The target is a bacterial GIY-YIG domain-containing protein, with the sequence: MKPGFIYIVANYTNTTLYVGVTSDLHLRIKQHKNKQHPDSFSARYNMNKLVYFESFQMIEDAITREKQIKGGSRAKKIQLIETINPEWNDLYYEIDNYL

The starting design is an 84-residue minibinder, with the sequence: MEEEEFQAFLDELKRIFLEALKKSPDLAVEILTRRVDANLESIKDPEAALRRLEELIKEEKDPRIVFMYDIILYQIEDYIERNQ

A model of the two together, with the target as the first chain:
């Protein structure tokens, strides 16, 4: 049995969103954060702020959920985020509080 | 999809991404991710595709194209993980 997570990362201005799936949320977000481009344009688009996630006992269920979210509009993604994270905080440092 | 096909695919994505980026970064990401998702299963060797992207990122001088490559790299990494 392999657990799964869907996650949404944003850039620091919250203007771009990436929806992903992983079996290890801590490690995956750390990988996003380690991928750094320091010039002013690239830094604006480093999508390494964890703004939303959902956990699943089975990764297959997370994959299904990811497809649903990716197929939806930006407005739908914003609605998901703001329901649990209205301040758009980086949840990376709080993952264990939600698990 | 073989290496030459993958490069042609990336070149096509570059044009599409830059055009969408004129409107908004979010639209550009959305269009790119949908196009890549539709073609993930056609990539014969996803690990080789990752290595190619990492090489392209090191060589690329246009930060808009680096942004595009990062997104594609994330999608392929997630694809590999979910198929393990």
């Amino acid at each position: 049995m392999k657990p799964g997570f869907i996650y949404i990362v944003a850039n620091y201005t919250n203007t771009t969103l990436y929806v992903g799936v992983t079996s290890d949320l801590h490690l995956r977000i750390k990988q996003h954060k380690n991928k750094q481009h320091p010039d002013s344009f690239s830094a604006r688009y480093n999508m390494n702020k964890l703004v939303y996630f959902e956990s699943f006992q089975m990764i297959e269920d997370a994959i299904t959920r990811e497809k649903q979210i990716k197929g939806g509009s930006r407005a739908k993604k914003i609605q998901l985020i703001e329901t649990i994270n209205p301040e758009w905080n980086d949840l990376y440092y709080e993952i264990d509080n939600y698990l | 999809m073989e290496e030459e096909e993958f490069q042609a695919f990336l070149d096509e994505l570059k044009r599409i991404f830059l055009e969408a980026l004129k409107k908004s970064p979010d639209l550009a990401v959305e269009i790119l991710t949908r196009r890549v998702d539709a073609n993930l299963e056609s990539i014969k060797d996803p690990e080789a595709a990752l290595r190619r992207l990492e090489e392209l990122i090191k060589e690329e001088k246009d930060p808009r194209i680096v942004f595009m490559y990062d997104i594609i790299l994330y999608q392929i990494e997630d694809y590999i993980e979910r198929n393990q």

The binder meets the site mainly through its fourth helix, which lies against target strand residues Y7, Y18 and T22 and target helix residues R28, H32 and K35. The start of this binder helix rests on target F41 and Y45, while binder helix 2 reaches target T16, K70 and R74. Every structure and outcome described here is a computed prediction, not a laboratory measurement. Each candidate is made from the best design so far, called the reference, and compared with it. Changes are always to the binder, and target residues are labelled as such.

The first candidate changes P to A at position 63, Q to D at 75, E to P at 77 and D to L at 78, which produces much weaker predicted binding. In the reference, P63 touches target F41, Q75 lies against target Y18, and E77 and D78 both form salt bridges with target R28. The candidate cannot be placed on the target with confidence. Losing those acids and putting a proline inside helix 4 are plausible causes, but no single change is isolated.

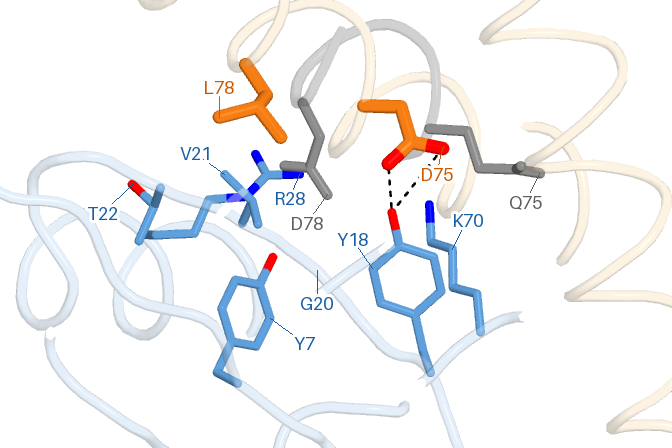
D to L at 78 and Q to D at 75 near target Y7, Y18, R28 and K70, with old side chains in gray, new ones in orange and target residues in blue. Only one of the repeated predictions is pictured each time, with dashes for its possible hydrogen bonds; the text counts only contacts that most of the models share.

Changing D to R at position 78 and E to R at 81 is predicted to be highly detrimental to binding. In the reference, D78 hydrogen bonds to target Y7 and Y18 beside its salt bridge, and E81 hydrogen bonds to target T22 and S23. No reliable complex emerges with the arginines, which probably cannot replace these hydrogen bond acceptors and may be repelled by target R28.

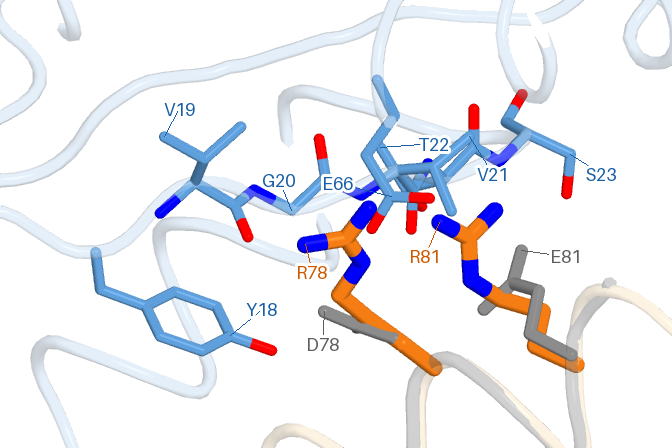
E to R at 81 and D to R at 78, with the candidate overlaid on the reference pose near target Y18, T22, S23 and E66.

The next candidate carries D to Q at position 26, L to N at 27, D to E at 70 and Q to D at 75, and it outperforms the reference in predicted binding. Q26 trades a salt bridge with target R74 for a hydrogen bond and also reaches the backbone of target L17. D75 stays against target Y18 and adds a salt bridge with target K70. E70 keeps the hydrogen bond to target H37, and position 27 has no lasting contact before or after. Elsewhere, D78 gains a hydrogen bond to the backbone of target V21, while V29 and I71 lose some packing. The new polar contacts may explain the gain, and all four changes are carried forward.

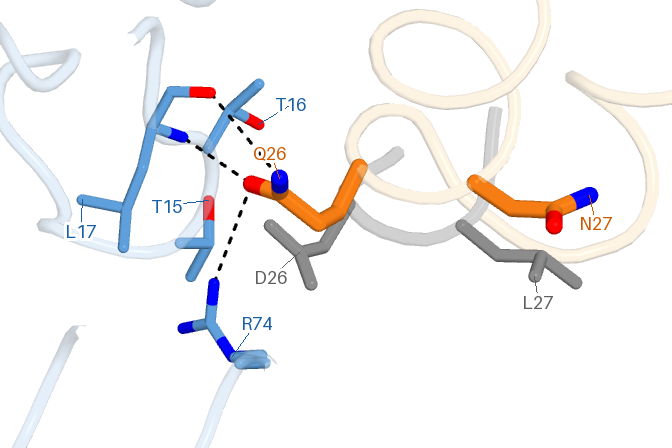
D to Q at 26 and L to N at 27, with target T15, T16, L17 and R74.

Given D to F at position 75 and E to H at 77, binding is expected to fall far short of the reference. D75 pairs with target K70 and E77 with target R28 and K35, whereas the new residues have no dependable placement. Neither phenylalanine nor histidine offers negative charge to this basic surface, which likely accounts for the loss.

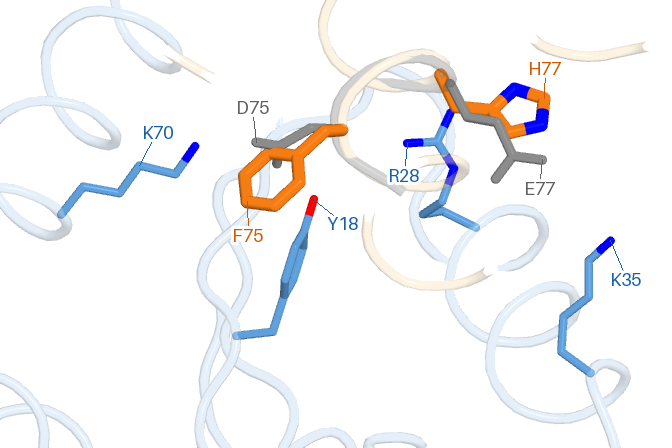
D to F at 75 and E to H at 77, with target Y18, R28, K35 and K70.

The computed outcome of D to E at position 37, I to V at 71, E to H at 77 and D to A at 78 is a large loss of binding. The first two changes are conservative, at residues touching target K70 and Y18 respectively. The others remove the acids paired with target R28 and are the likelier cause, though the modelled complex is too uncertain to show new contacts.

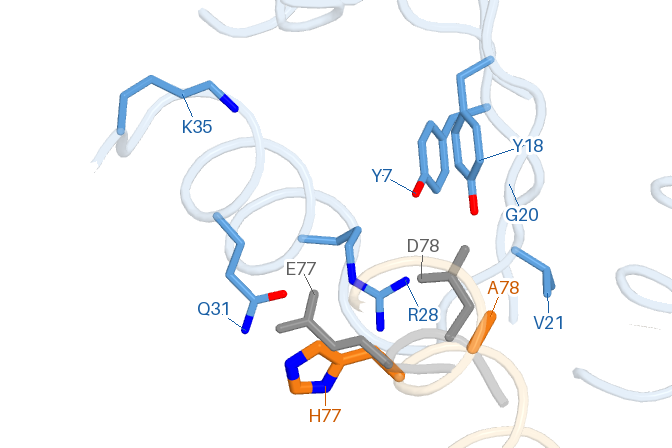
D to A at 78 and E to H at 77, with target Y7, Y18, R28 and K35.

If the binder takes on L to H at position 18, F to S at 67, Y to E at 74 and E to R at 81, its binding is predicted to be severely impaired. In the reference, L18 makes no persistent contact, F67 rests on target Y45 and M47, and Y74 sits among target Y18, H32 and K35. The candidate has no well-defined binding mode, perhaps because it gives up both aromatic rings along with the acid facing target T22 and S23.

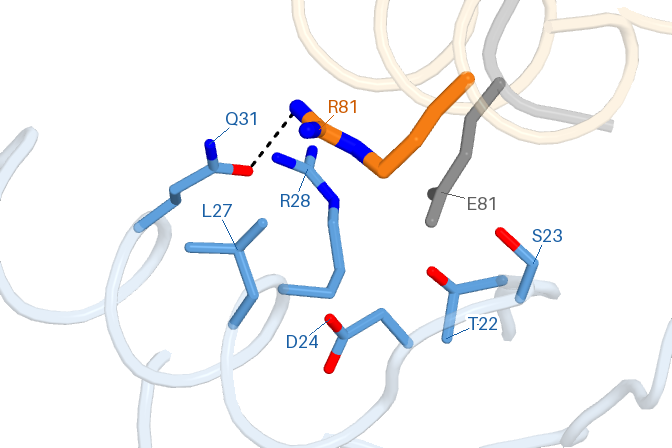
E to R at 81, with target T22, S23, R28 and Q31.

Together, D to V at position 37, F to D at 67, D to S at 75 and E to R at 81 produce much weaker modelled binding. The changes remove the acids that pair with target K70, put a charge where F67 meets a hydrophobic patch, and reverse the charge at 81. Any of these could contribute, and the new contacts cannot be assigned reliably.

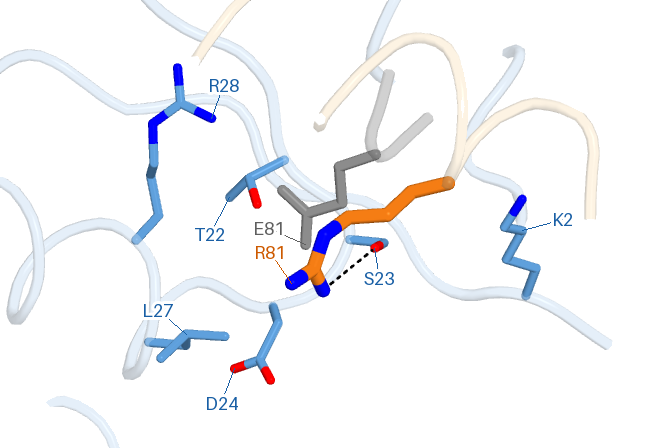
E to R at 81, with target K2, T22, S23 and R28.

Applied alone, E to D at position 81 is predicted to be highly beneficial for binding. Aspartate keeps the hydrogen bonds to target T22 and S23, including the one to the serine's backbone, and adds a salt bridge with target K2. Being one methylene shorter, it seems to hold the carboxylate where it can serve the lysine and the hydroxyls at once, with less flexibility to lose. This candidate becomes the reference.

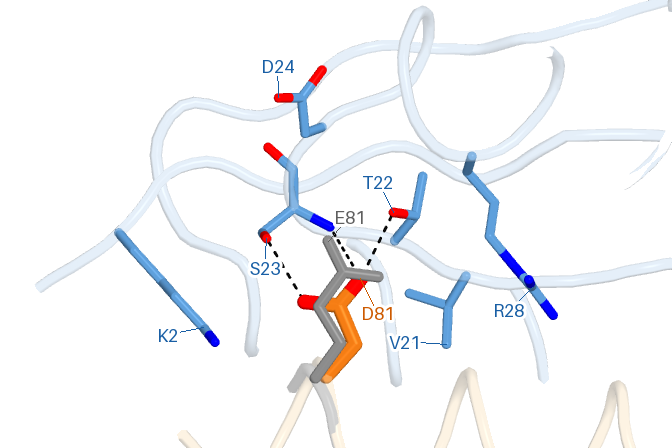
E to D at 81, with target K2, T22 and S23.

The binder carrying D to T at position 81 greatly underperforms the reference in predicted binding. Threonine still touches target T22, and its backbone still bonds to target K2, but the salt bridge and the hydrogen bonds to target T22 and S23 disappear. A small polar side chain is apparently no substitute for the carboxylate.

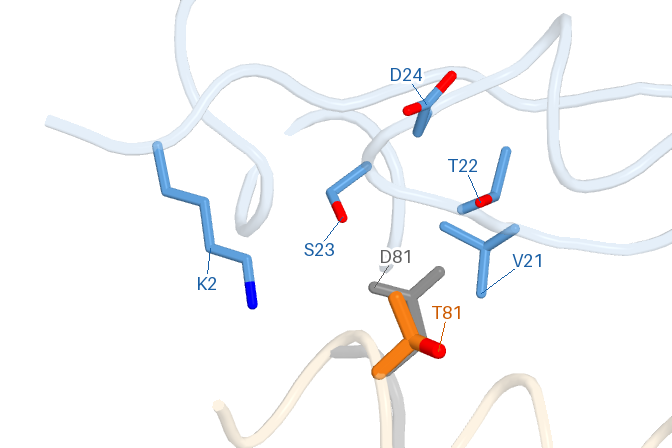
D to T at 81, with target K2, T22 and S23.

Given I to K at position 71 and D to L at 81, binding is expected to fall short of the reference. K71 lies against target Y18 much as isoleucine does. L81 exchanges the aspartate's polar contacts for packing against target V21 and T22. Farther away, Q26 lets go of target L17 and R74, while L21 and F67 gain contact with target F41. The added packing may partly offset the missing carboxylate.

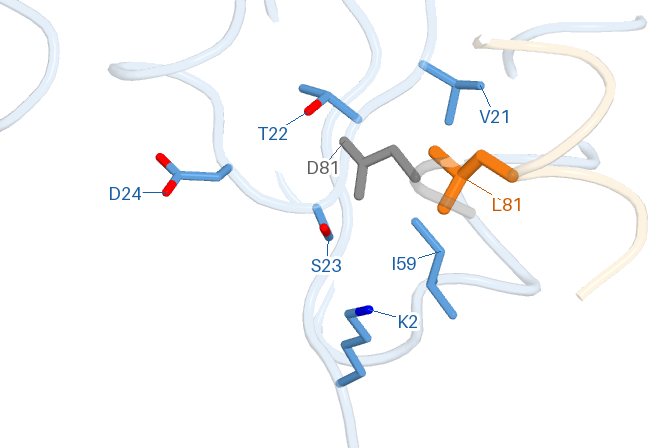
D to L at 81, with target K2, V21, T22 and S23.

The computed outcome of M to F at position 68 and Y to W at 74 is an improvement in binding. Like the tyrosine, W74 contacts target Y18 and H32, but it gains target M47 while giving up target K35 and a backbone hydrogen bond to target Y18. P63 and R64 also settle against target Y45. The larger ring may fill this partly hydrophobic surface better. Position 68 makes no stable target contact in either form, although an indirect effect cannot be excluded. Both changes are carried forward.

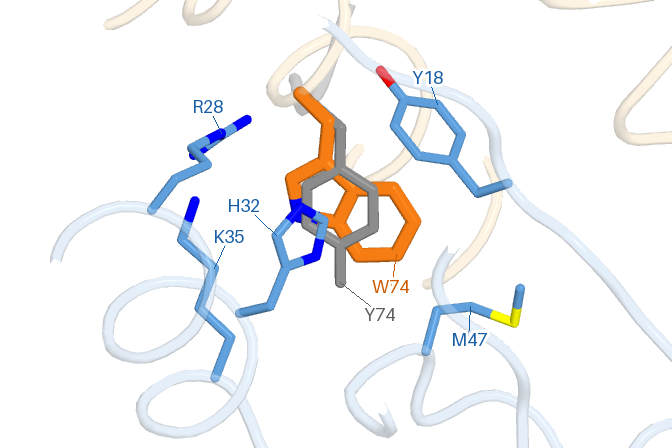
Y to W at 74, with target Y18, H32, K35 and M47.

If the binder takes on E to G at position 70 and N to D at 83, its binding is predicted to be impaired. Glycine loses the hydrogen bond and packing that E70 makes with target H37, and it may also loosen the helix. D83 only grazes target K2, where N83 has no regular contact, and neighbouring Q84 loses its backbone hydrogen bond to that lysine.

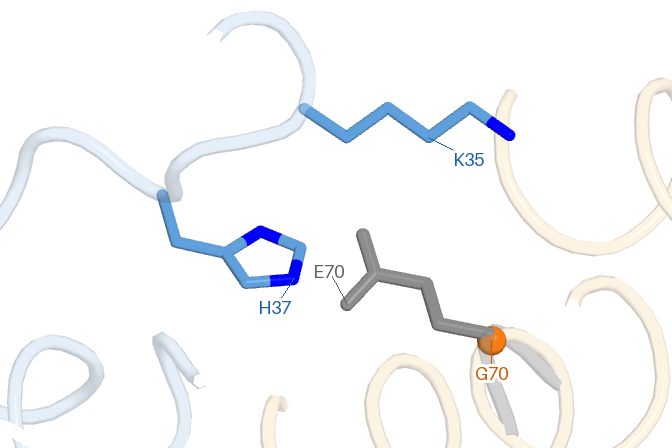
E to G at 70, with target K35 and H37.

On its own, D to R at position 81 produces much weaker predicted binding. Arginine keeps the backbone hydrogen bond to target K2 and finds a new partner in target Q31, but it loses the salt bridge and the hydrogen bonds to target T22 and S23. It also brings positive charge close to target R28, so repulsion probably adds to the cost.

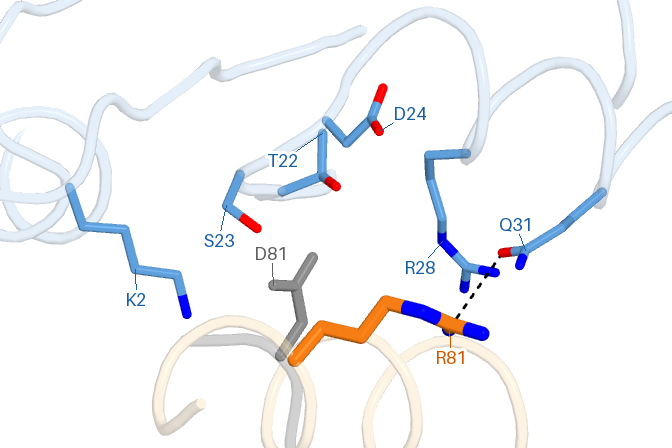
D to R at 81, with target K2, T22, S23, R28 and Q31.

Combining L to A at position 21, Q to M at 26, D to P at 37 and I to L at 71 is predicted to be detrimental to binding. A21 loses a marginal contact with target Y45, and M26 replaces the hydrogen bond to target R74 with packing against target T15 and R74. P37 gives up the salt bridge with target K70 and may distort helix 2, while position 71 only brushes target Y18 in either form. A new salt bridge between E30 and target K77 appears insufficient to compensate.

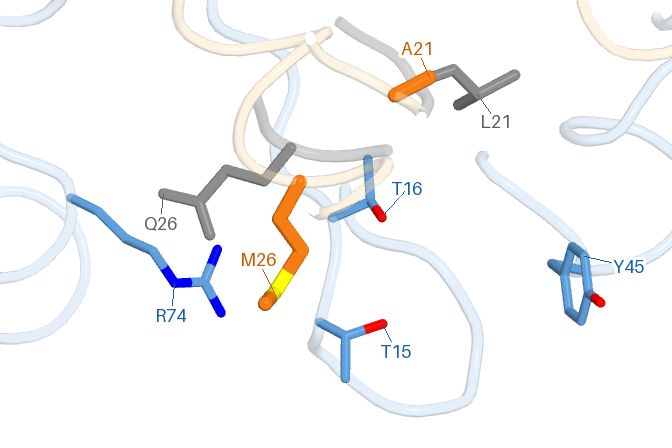
Q to M at 26 and L to A at 21, with target T15, T16, Y45 and R74.

The candidate carrying W to E at position 74 and D to S at 78 greatly underperforms the reference in modelled binding. E74 stays against target Y18 and H32, adding a hydrogen bond to the histidine and a salt bridge with target K35, but it no longer reaches target M47. S78 keeps the hydrogen bond to the backbone of target V21 while losing the one to target Y7 and the salt bridge with target R28. The missing ring, the missing acid or both may be responsible.

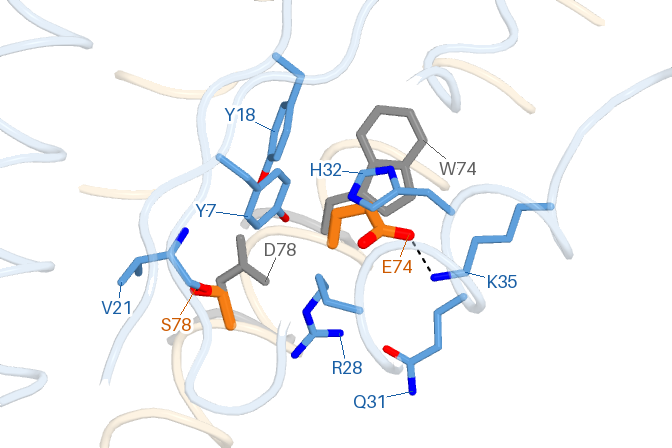
W to E at 74 and D to S at 78, with target Y7, Y18, V21, R28, H32 and K35.

Given D to Y at position 78, binding is expected to fall far short of the reference. Tyrosine rests against target V21 but makes neither the aspartate's salt bridge with target R28 nor its hydrogen bonds to target Y7 and V21. Nearby, D75 loses its backbone hydrogen bond to target Y18, E77 its packing against target R28, and R82 its salt bridge with target E66. This suggests that the site needs a compact acid and that the bulky ring also displaces its neighbours.

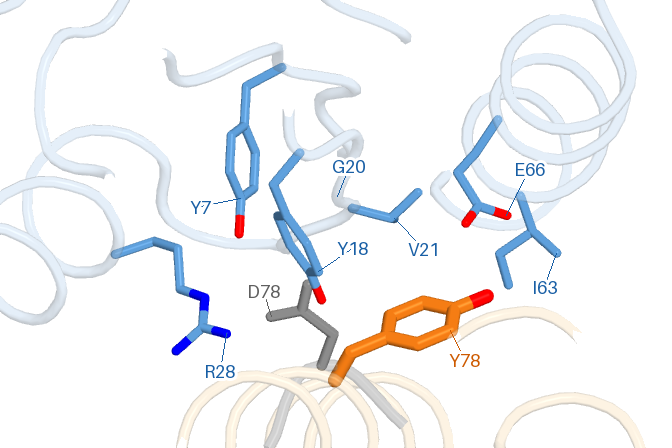
D to Y at 78, with target Y7, Y18, V21, R28 and E66.

The best design overall carries D to Q at position 26, L to N at 27, M to F at 68, D to E at 70, Y to W at 74, Q to D at 75 and E to D at 81. It is predicted to bind far better than the starting design, through a confidently modelled interface, and has the sequence: MEEEEFQAFLDELKRIFLEALKKSPQNAVEILTRRVDANLESIKDPEAALRRLEELIKEEKDPRIVFFYEIILWDIEDYIDRNQ

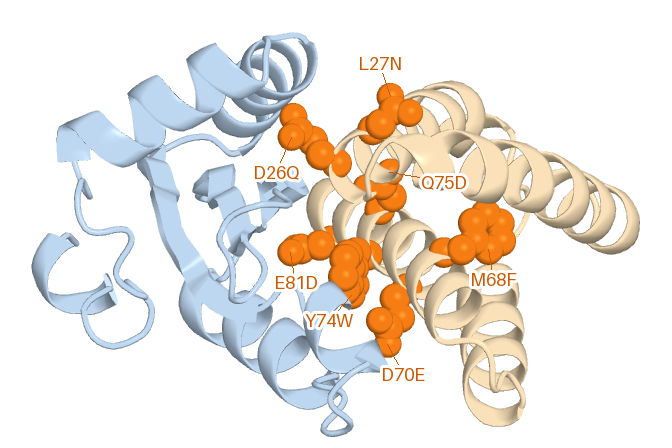
The whole final complex, with the target in pale blue, the binder in pale orange and the side chains that differ from the starting design as orange spheres.

The predictions favor a binder that presents an acidic helix to this largely basic site. The clearest preferences, each supported by single changes, are for aspartate at position 78, facing target Y7, V21 and R28, and at 81, facing target K2, T22 and S23, where even glutamate does much less well. Candidates with several changes also point to acids at 77, for target R28 and K35, and at 37 and 75, for target K70, along with hydrogen-bonding side chains at 70 and 26 for target H37 and R74. Beside these polar contacts, the favored designs place a large aromatic ring at 74, against target Y18, H32 and M47, and keep phenylalanine at 67, against target Y45. The predictions argue against arginine or uncharged residues at 78 and 81 and, less directly, against removing the other acids, replacing the rings at 67 and 74 with small polar or acidic side chains, or putting proline or glycine within the contacting helices.